# A nanobody against the UPF0102 protein EBY57_06105

The starting design is a 113-residue nanobody that lies across a helix, a loop and a strand of EBY57_06105, a UPF0102 protein from Actinomycetota. The structures are predictions, and every effect on binding is a computational judgment of the modelled interface, not a measurement.

Target sequence (possibly one domain of the protein): MADSYRRGVLAERRVALNYQRCGFVVLERNWRCRAGELDLIVARDSTLVIVEVKWRRSAHFGGPAAAVTETKQSRMRAATAIWLAEHPEWSQRDDVAMRFDVAAVTGGEINILESAF

Starting nanobody: QVQLQESGGGLVQPGGSLRLSCAASGTFIRLLILGWYRQAPGKERELVASIADEDITNYAESVEGRFTISRDNVKNTLYLQMNSLKPEDTAMYYCRDLFRGSWGQGTQVTVSS

The two are predicted to dock like this:
Amino acid sequence: MADSYRRGVLAERRVALNYQRCGFVVLERNWRCRAGELDLIVARDSTLVIVEVKWRRSAHFGGPAAAVTETKQSRMRAATAIWLAEHPEWSQRDDVAMRFDVAAVTGGEINILESAF
Amino acid sequence: QVQLQESGGGLVQPGGSLRLSCAASGTFIRLLILGWYRQAPGKERELVASIADEDITNYAESVEGRFTISRDNVKNTLYLQMNSLKPEDTAMYYCRDLFRGSWGQGTQVTVSS
Repeated sequence: MADSYRRGVLAERRVALNYQRCGFVVLERNWRCRAGELDLIVARDSTLVIVEVKWRRSAHFGGPAAAVTETKQSRMRAATAIWLAEHPEWSQRDDVAMRFDVAAVTGGEINILESAF
Repeated sequence: QVQLQESGGGLVQPGGSLRLSCAASGTFIRLLILGWYRQAPGKERELVASIADEDITNYAESVEGRFTISRDNVKNTLYLQMNSLKPEDTAMYYCRDLFRGSWGQGTQVTVSS
């Protein structure tokens, strides 16, 4: 448990750095509300990205790590709605677009599936 | 890709009611975060109400208790029931897909005697 938790934290940190290298700013890490948890929220210009980070010990169990269950997708959409209600600086802008990305971390590699759902 | 079309606006007296509709096409509305925005003359556009999965709803403080957002997933239509209307509710009302940023064309609501 502690080792898996620590690896999950490191994976999320590496993903955040990956987005930062691409010009994104991290707005939230492990944000929680009554509907669930969002791993990362990042922004660049008028784009908000909610990122689900999936860590796997290796690719040997792998098909794409991109799949997010319908239940998880539903919870992420609900949590995002709550976040937007709390952040009028984003929800009131008329130029903002959002997407859900999945970042699959396997070994030393990060693979981003943009607009995964 | 998502197309949104509002209807139901009009002229109403203070204290009256209106129900706005927003017909969506191009996707299922249950998969969206949808909202109603309004823009009064000389003011910034503001989020009035939003709805998402699990029927999570949020309201601007100025309309809470008077407006109700809802949706019909079979008709693929978003609604805003507006009760106890006030002159300050006068605005162009828009529905929006908050993810892709798509907007409807707007429907005018005017509250005047």

Numbering runs sequentially along each chain and follows no antibody scheme. The binder's CDR2, along with Ile33 of CDR1, covers the target helix from Ser74 to Ala85. CDR3 reaches the target strand at Met98 and, with framework residues Tyr37 and Trp103, hydrogen-bonds to the target backbone between Ser91 and Val96.

## Around the target's Arg77

Trial 1 makes D53S in CDR2, where Asp53 hydrogen-bonds to target Ser74, forms a salt bridge with Arg77 and packs against both. Predicted binding is reduced. Ser53 holds no steady contact, probably because it is too short and has no charge to pair with arginine.

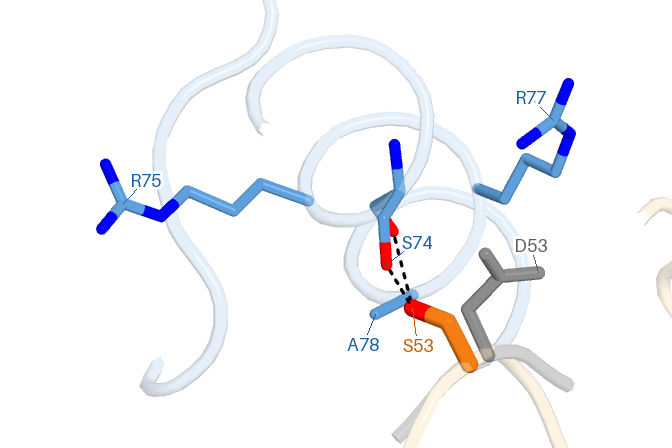
D53S beside target Ser74, Arg75, Arg77 and Ala78, with the old side chain gray, the new one orange and target residues blue. Throughout, dashed lines are the polar contacts of just the one model drawn; some don't hold up in repeat predictions, and the text doesn't count them.

In trial 2, L31I replaces a CDR1 leucine that only grazes target Arg77. Predicted binding is essentially unchanged, and the starting design stays. Ile31 does pack against Arg77, but binder Trp103 loses its hydrogen bond to target Asp94, so gain and loss may cancel.

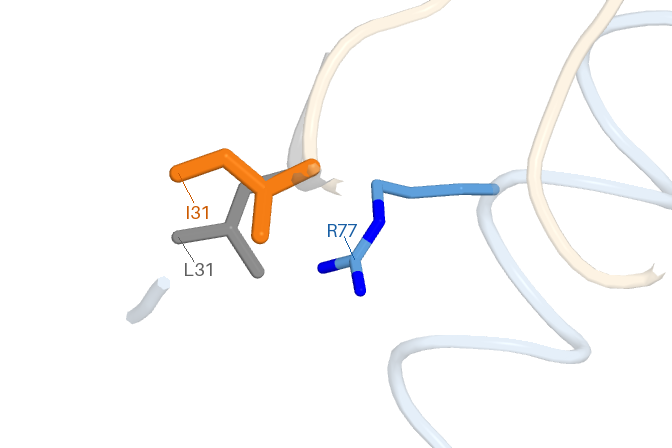
L31I next to target Arg77.

## Between helix and strand

Trial 3 combines L31F, at the same position, with L98F in CDR3, where Leu98 rests on target Leu84. Predicted binding improves, and both mutations enter the best design so far. Phe31 still only brushes Arg77, while Phe98 reaches target Met98 as well as Leu84. The ring plausibly fills this nonpolar space better, though neither mutation is tested alone.

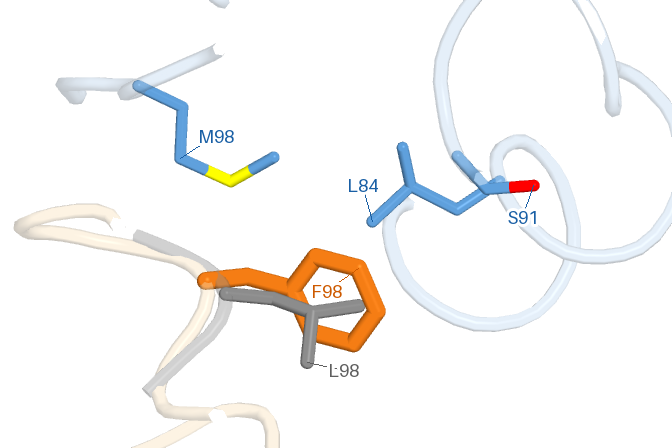
L98F among target Leu84, Ser91 and Met98.

Trial 4, F98Y, adds a hydroxyl to the ring lying against target Leu84 and Met98. The mutation reduces predicted binding. Tyr98 keeps both contacts and gains a backbone hydrogen bond with Met98, while binder Asp53 stops packing on Arg77. A polar tip may be costly in these nonpolar surroundings.

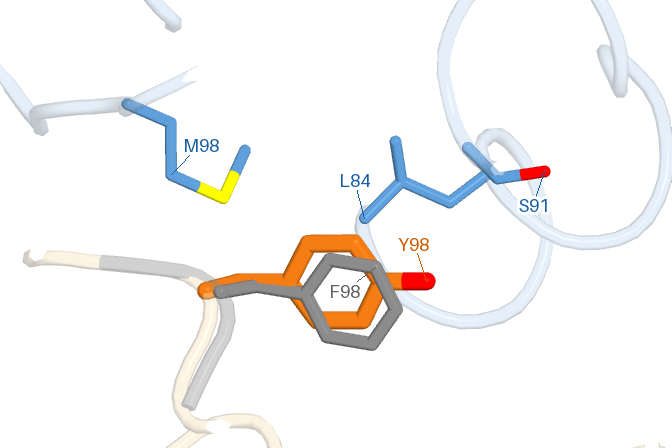
F98Y with target Leu84, Ser91 and Met98.

## The helix face and strand edge

Trial 5 tests A52V in CDR2, where Ala52 lightly touches target Arg77, Ala78 and Ala81. Predicted binding is greatly reduced. Val52 packs against all three, but neighbouring Asp53 loses its packing on Ser74 and Arg77. The extra bulk seems to wedge the loop away from the helix.

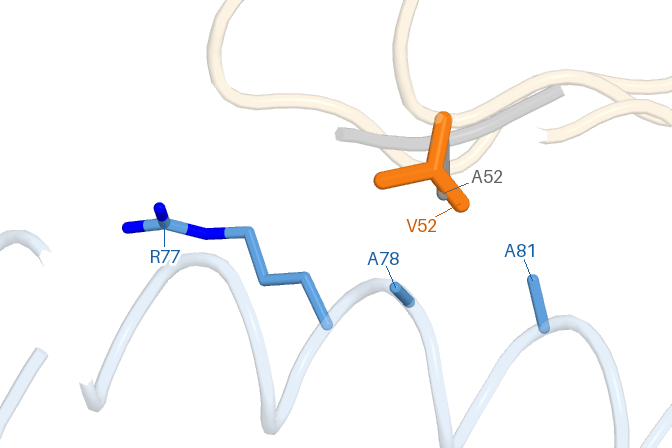
A52V facing target Arg77, Ala78 and Ala81.

Trial 6 pairs D53L, at the salt bridge, with F99M. Binder Phe99 packs against target Arg77, Met98 and Phe100, and forms a backbone hydrogen bond with Met98. The result is a large reduction in predicted binding. Met99 keeps the strand contacts but not Arg77, Leu53 touches only Ser74, and binder Glu54 loses its hydrogen bond to Ser74. Given trial 1, the missing aspartate is a likely contributor.

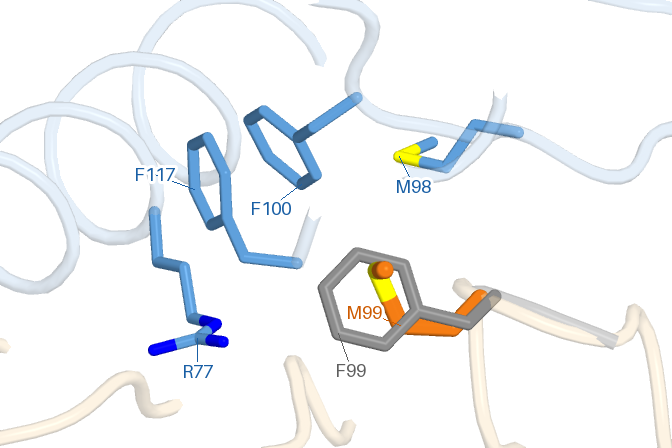
F99M near target Arg77, Met98, Phe100 and Phe117.

## The loop backbone

In trial 7, F31L restores the leucine at a position that skims Arg77, and R96S replaces the CDR3 arginine that hydrogen-bonds to the backbone of target Ser91, Arg93 and Val96. Together they reduce predicted binding. Leu31 remains peripheral, and Ser96 finds no lasting partner. Arginine can donate to several carbonyls at once, so its loss is the likelier cause, although it is not isolated.

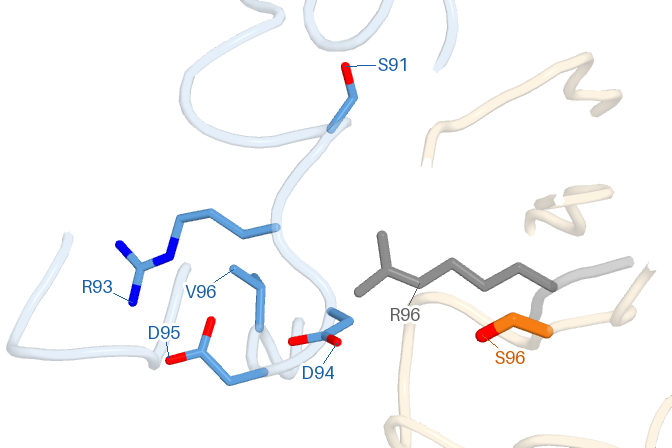
R96S beside target Ser91, Arg93, Asp94, Asp95 and Val96.

Trial 8 changes that arginine with R96V and adds R30H, at a CDR1 residue in slight contact with target Arg77. Predicted binding is sharply reduced. No reliable binding arrangement emerges, so new contacts cannot be read. Valine's side chain cannot hydrogen-bond to the loop, but His30 may share responsibility.

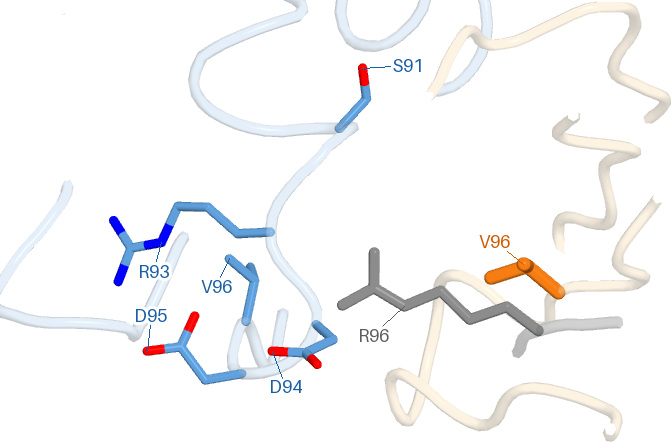
R96V with target Ser91, Arg93, Asp94, Asp95 and Val96.

## CDR2 along the helix

Trial 9, A52W, places tryptophan where alanine just meets target Arg77, Ala78 and Ala81. A steep reduction in predicted binding follows. Trp52 packs on the two alanines, but binder Asp53 loses its salt bridge and Trp103 its hydrogen bond to Asp94. As with valine, a larger side chain appears to unseat other contacts.

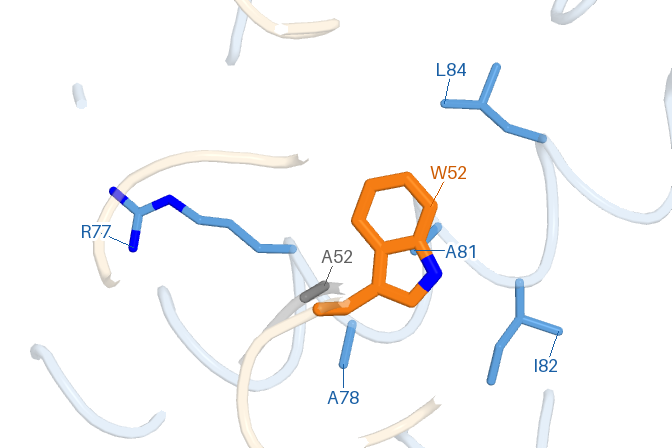
A52W against target Arg77, Ala78, Ala81, Ile82 and Leu84.

Trial 10 introduces E54L and N58L. Glu54 hydrogen-bonds to target Ser74, and Asn58 rests on Ala85. Predicted binding is improved, and the pair is carried forward. Leu54 packs against Ser74, Arg75 and Ala78, and Leu58 against Ala81, Ile82 and Ala85. Nonpolar side chains probably suit this alanine-rich face, which offers few polar partners.

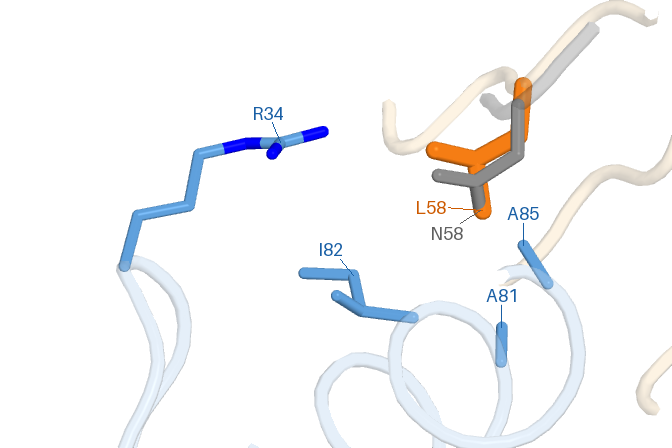
N58L with target Arg34, Ala81, Ile82 and Ala85.

Trial 11 makes L54N, exchanging the leucine on target Ser74, Arg75 and Ala78 for a polar residue of similar size. This reduces predicted binding by a wide margin. Asn54 only grazes Ser74 and Arg75 and leaves Ala78, suggesting that nonpolar packing matters here.

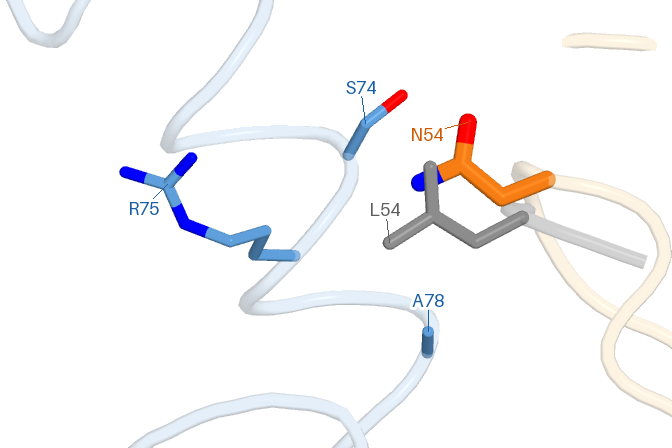
L54N beside target Ser74, Arg75 and Ala78.

## The strand and its neighbours

Trial 12 joins D53S with F99Y, altering the salt bridge to target Arg77 and the ring that touches Arg77, Met98 and Phe100. Predicted binding is reduced. Ser53 merely packs on Ser74, Tyr99 keeps only the strand contacts, and binder Leu54 slips off Ala78. Since D53S alone was unfavourable earlier, this says little about tyrosine.

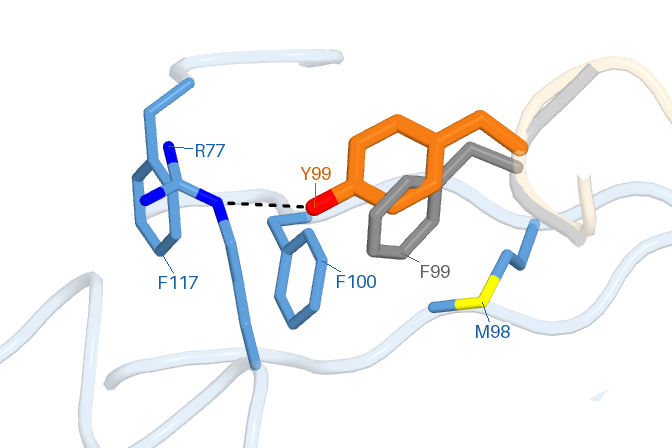
F99Y near target Arg77, Met98, Phe100 and Phe117.

Trial 13 changes the same phenylalanine alone, with F99I. Predicted binding improves, making this the best design so far. Ile99 gives up Arg77 but retains the backbone hydrogen bond to target Met98 and the packing on Met98 and Phe100. No new contact explains the gain, though a β-branched residue may favour the extended backbone needed to pair with a strand.

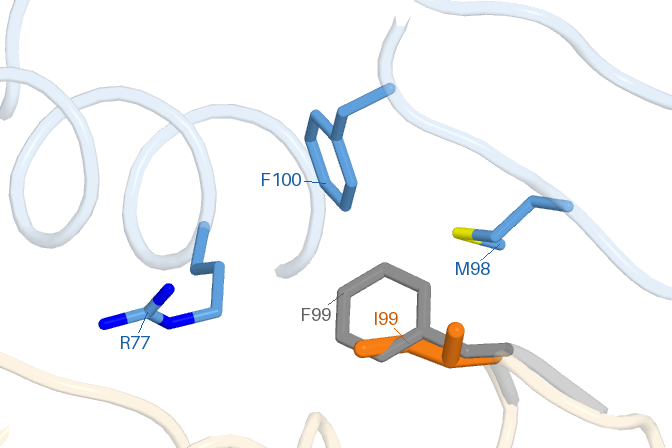
F99I with target Arg77, Met98 and Phe100.

Trial 14 combines F31H, at the fringe of target Arg77, with I56V, shortening a CDR2 side chain that lies on Ala78 and Ile82. Predicted binding stays about the same, and neither mutation is kept. His31 adds hydrogen bonds and packing with Arg77, Val56 retains both helix contacts, and binder Phe98 loses a contact with Ser91. The two positions may be tolerant, or their effects may offset.

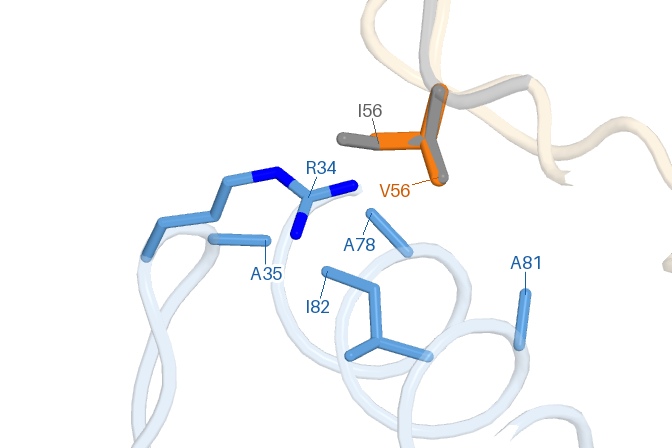
I56V among target Arg34, Ala35, Ala78, Ala81 and Ile82.

In trial 15, G101L adds a side chain to a CDR3 glycine that barely meets target Val96 and Ala97. Predicted binding is reduced, even though Leu101 packs on Asp95, Val96 and Ala97. The contacts do not explain this; the loop may need glycine's flexibility or small size.

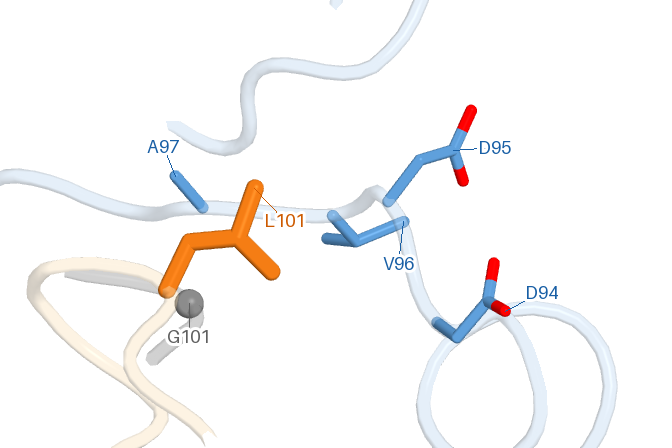
G101L beside target Asp94, Asp95, Val96 and Ala97.

Trial 16 applies A52L and G101S to the small residues that skim the target's helix and the start of its strand, respectively. Predicted binding is strongly reduced, and the complex has no dependable modelled arrangement. Crowding at position 52 would fit the valine and tryptophan results, but Ser101 may also contribute.

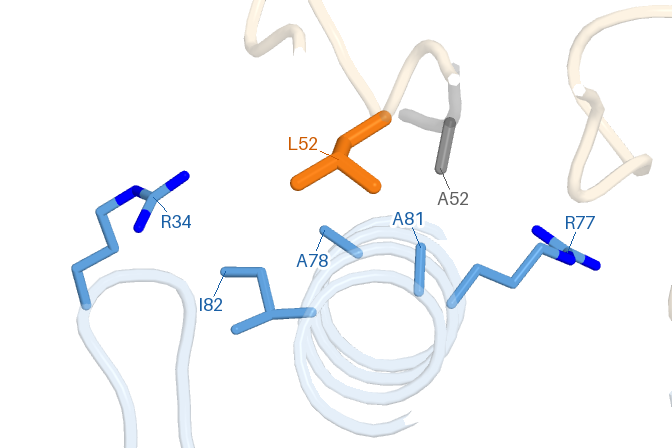
A52L with target Arg34, Arg77, Ala78, Ala81 and Ile82.

## The assembled interface

The best design overall comes from trial 13 and carries L31F, E54L, N58L, L98F and F99I. Its interface is confidently modelled, and its predicted binding is greatly improved over the start.

Final nanobody: QVQLQESGGGLVQPGGSLRLSCAASGTFIRFLILGWYRQAPGKERELVASIADLDITLYAESVEGRFTISRDNVKNTLYLQMNSLKPEDTAMYYCRDFIRGSWGQGTQVTVSS

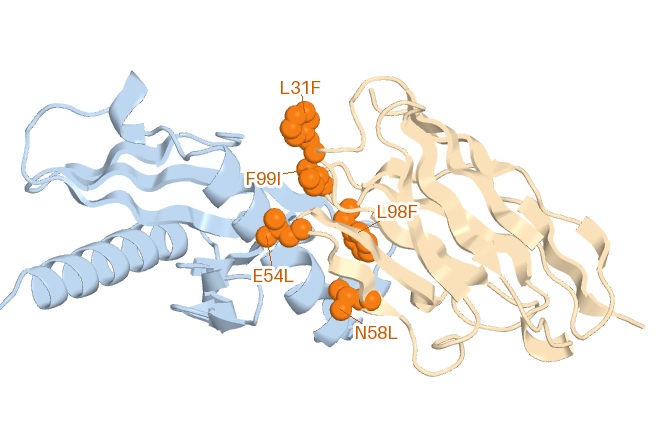
The final complex, with the target pale blue, the binder pale orange and side chains that differ from the start as orange spheres.

## What the target asks of a binder

Along the target helix, the predictions favour nonpolar side chains: leucine at binder position 54 and, on less direct evidence, at 58, with isoleucine or perhaps valine at 56. Binder Ile33 also packs here but is untested. In CDR3 they favour phenylalanine at 98 against target Leu84, and isoleucine at 99, paired with the strand at Met98.

The favoured polar anchors are binder Asp53, for target Ser74 and Arg77, and probably Arg96, for the loop backbone. Binder Tyr37 and Trp103 add hydrogen bonds in the same region but are never varied. Position 31 appears fairly tolerant.

The predictions argue against removing those anchors, against asparagine at 54 or tyrosine at 98, and against enlarging binder Ala52 or Gly101, where added contacts come with weaker predicted binding.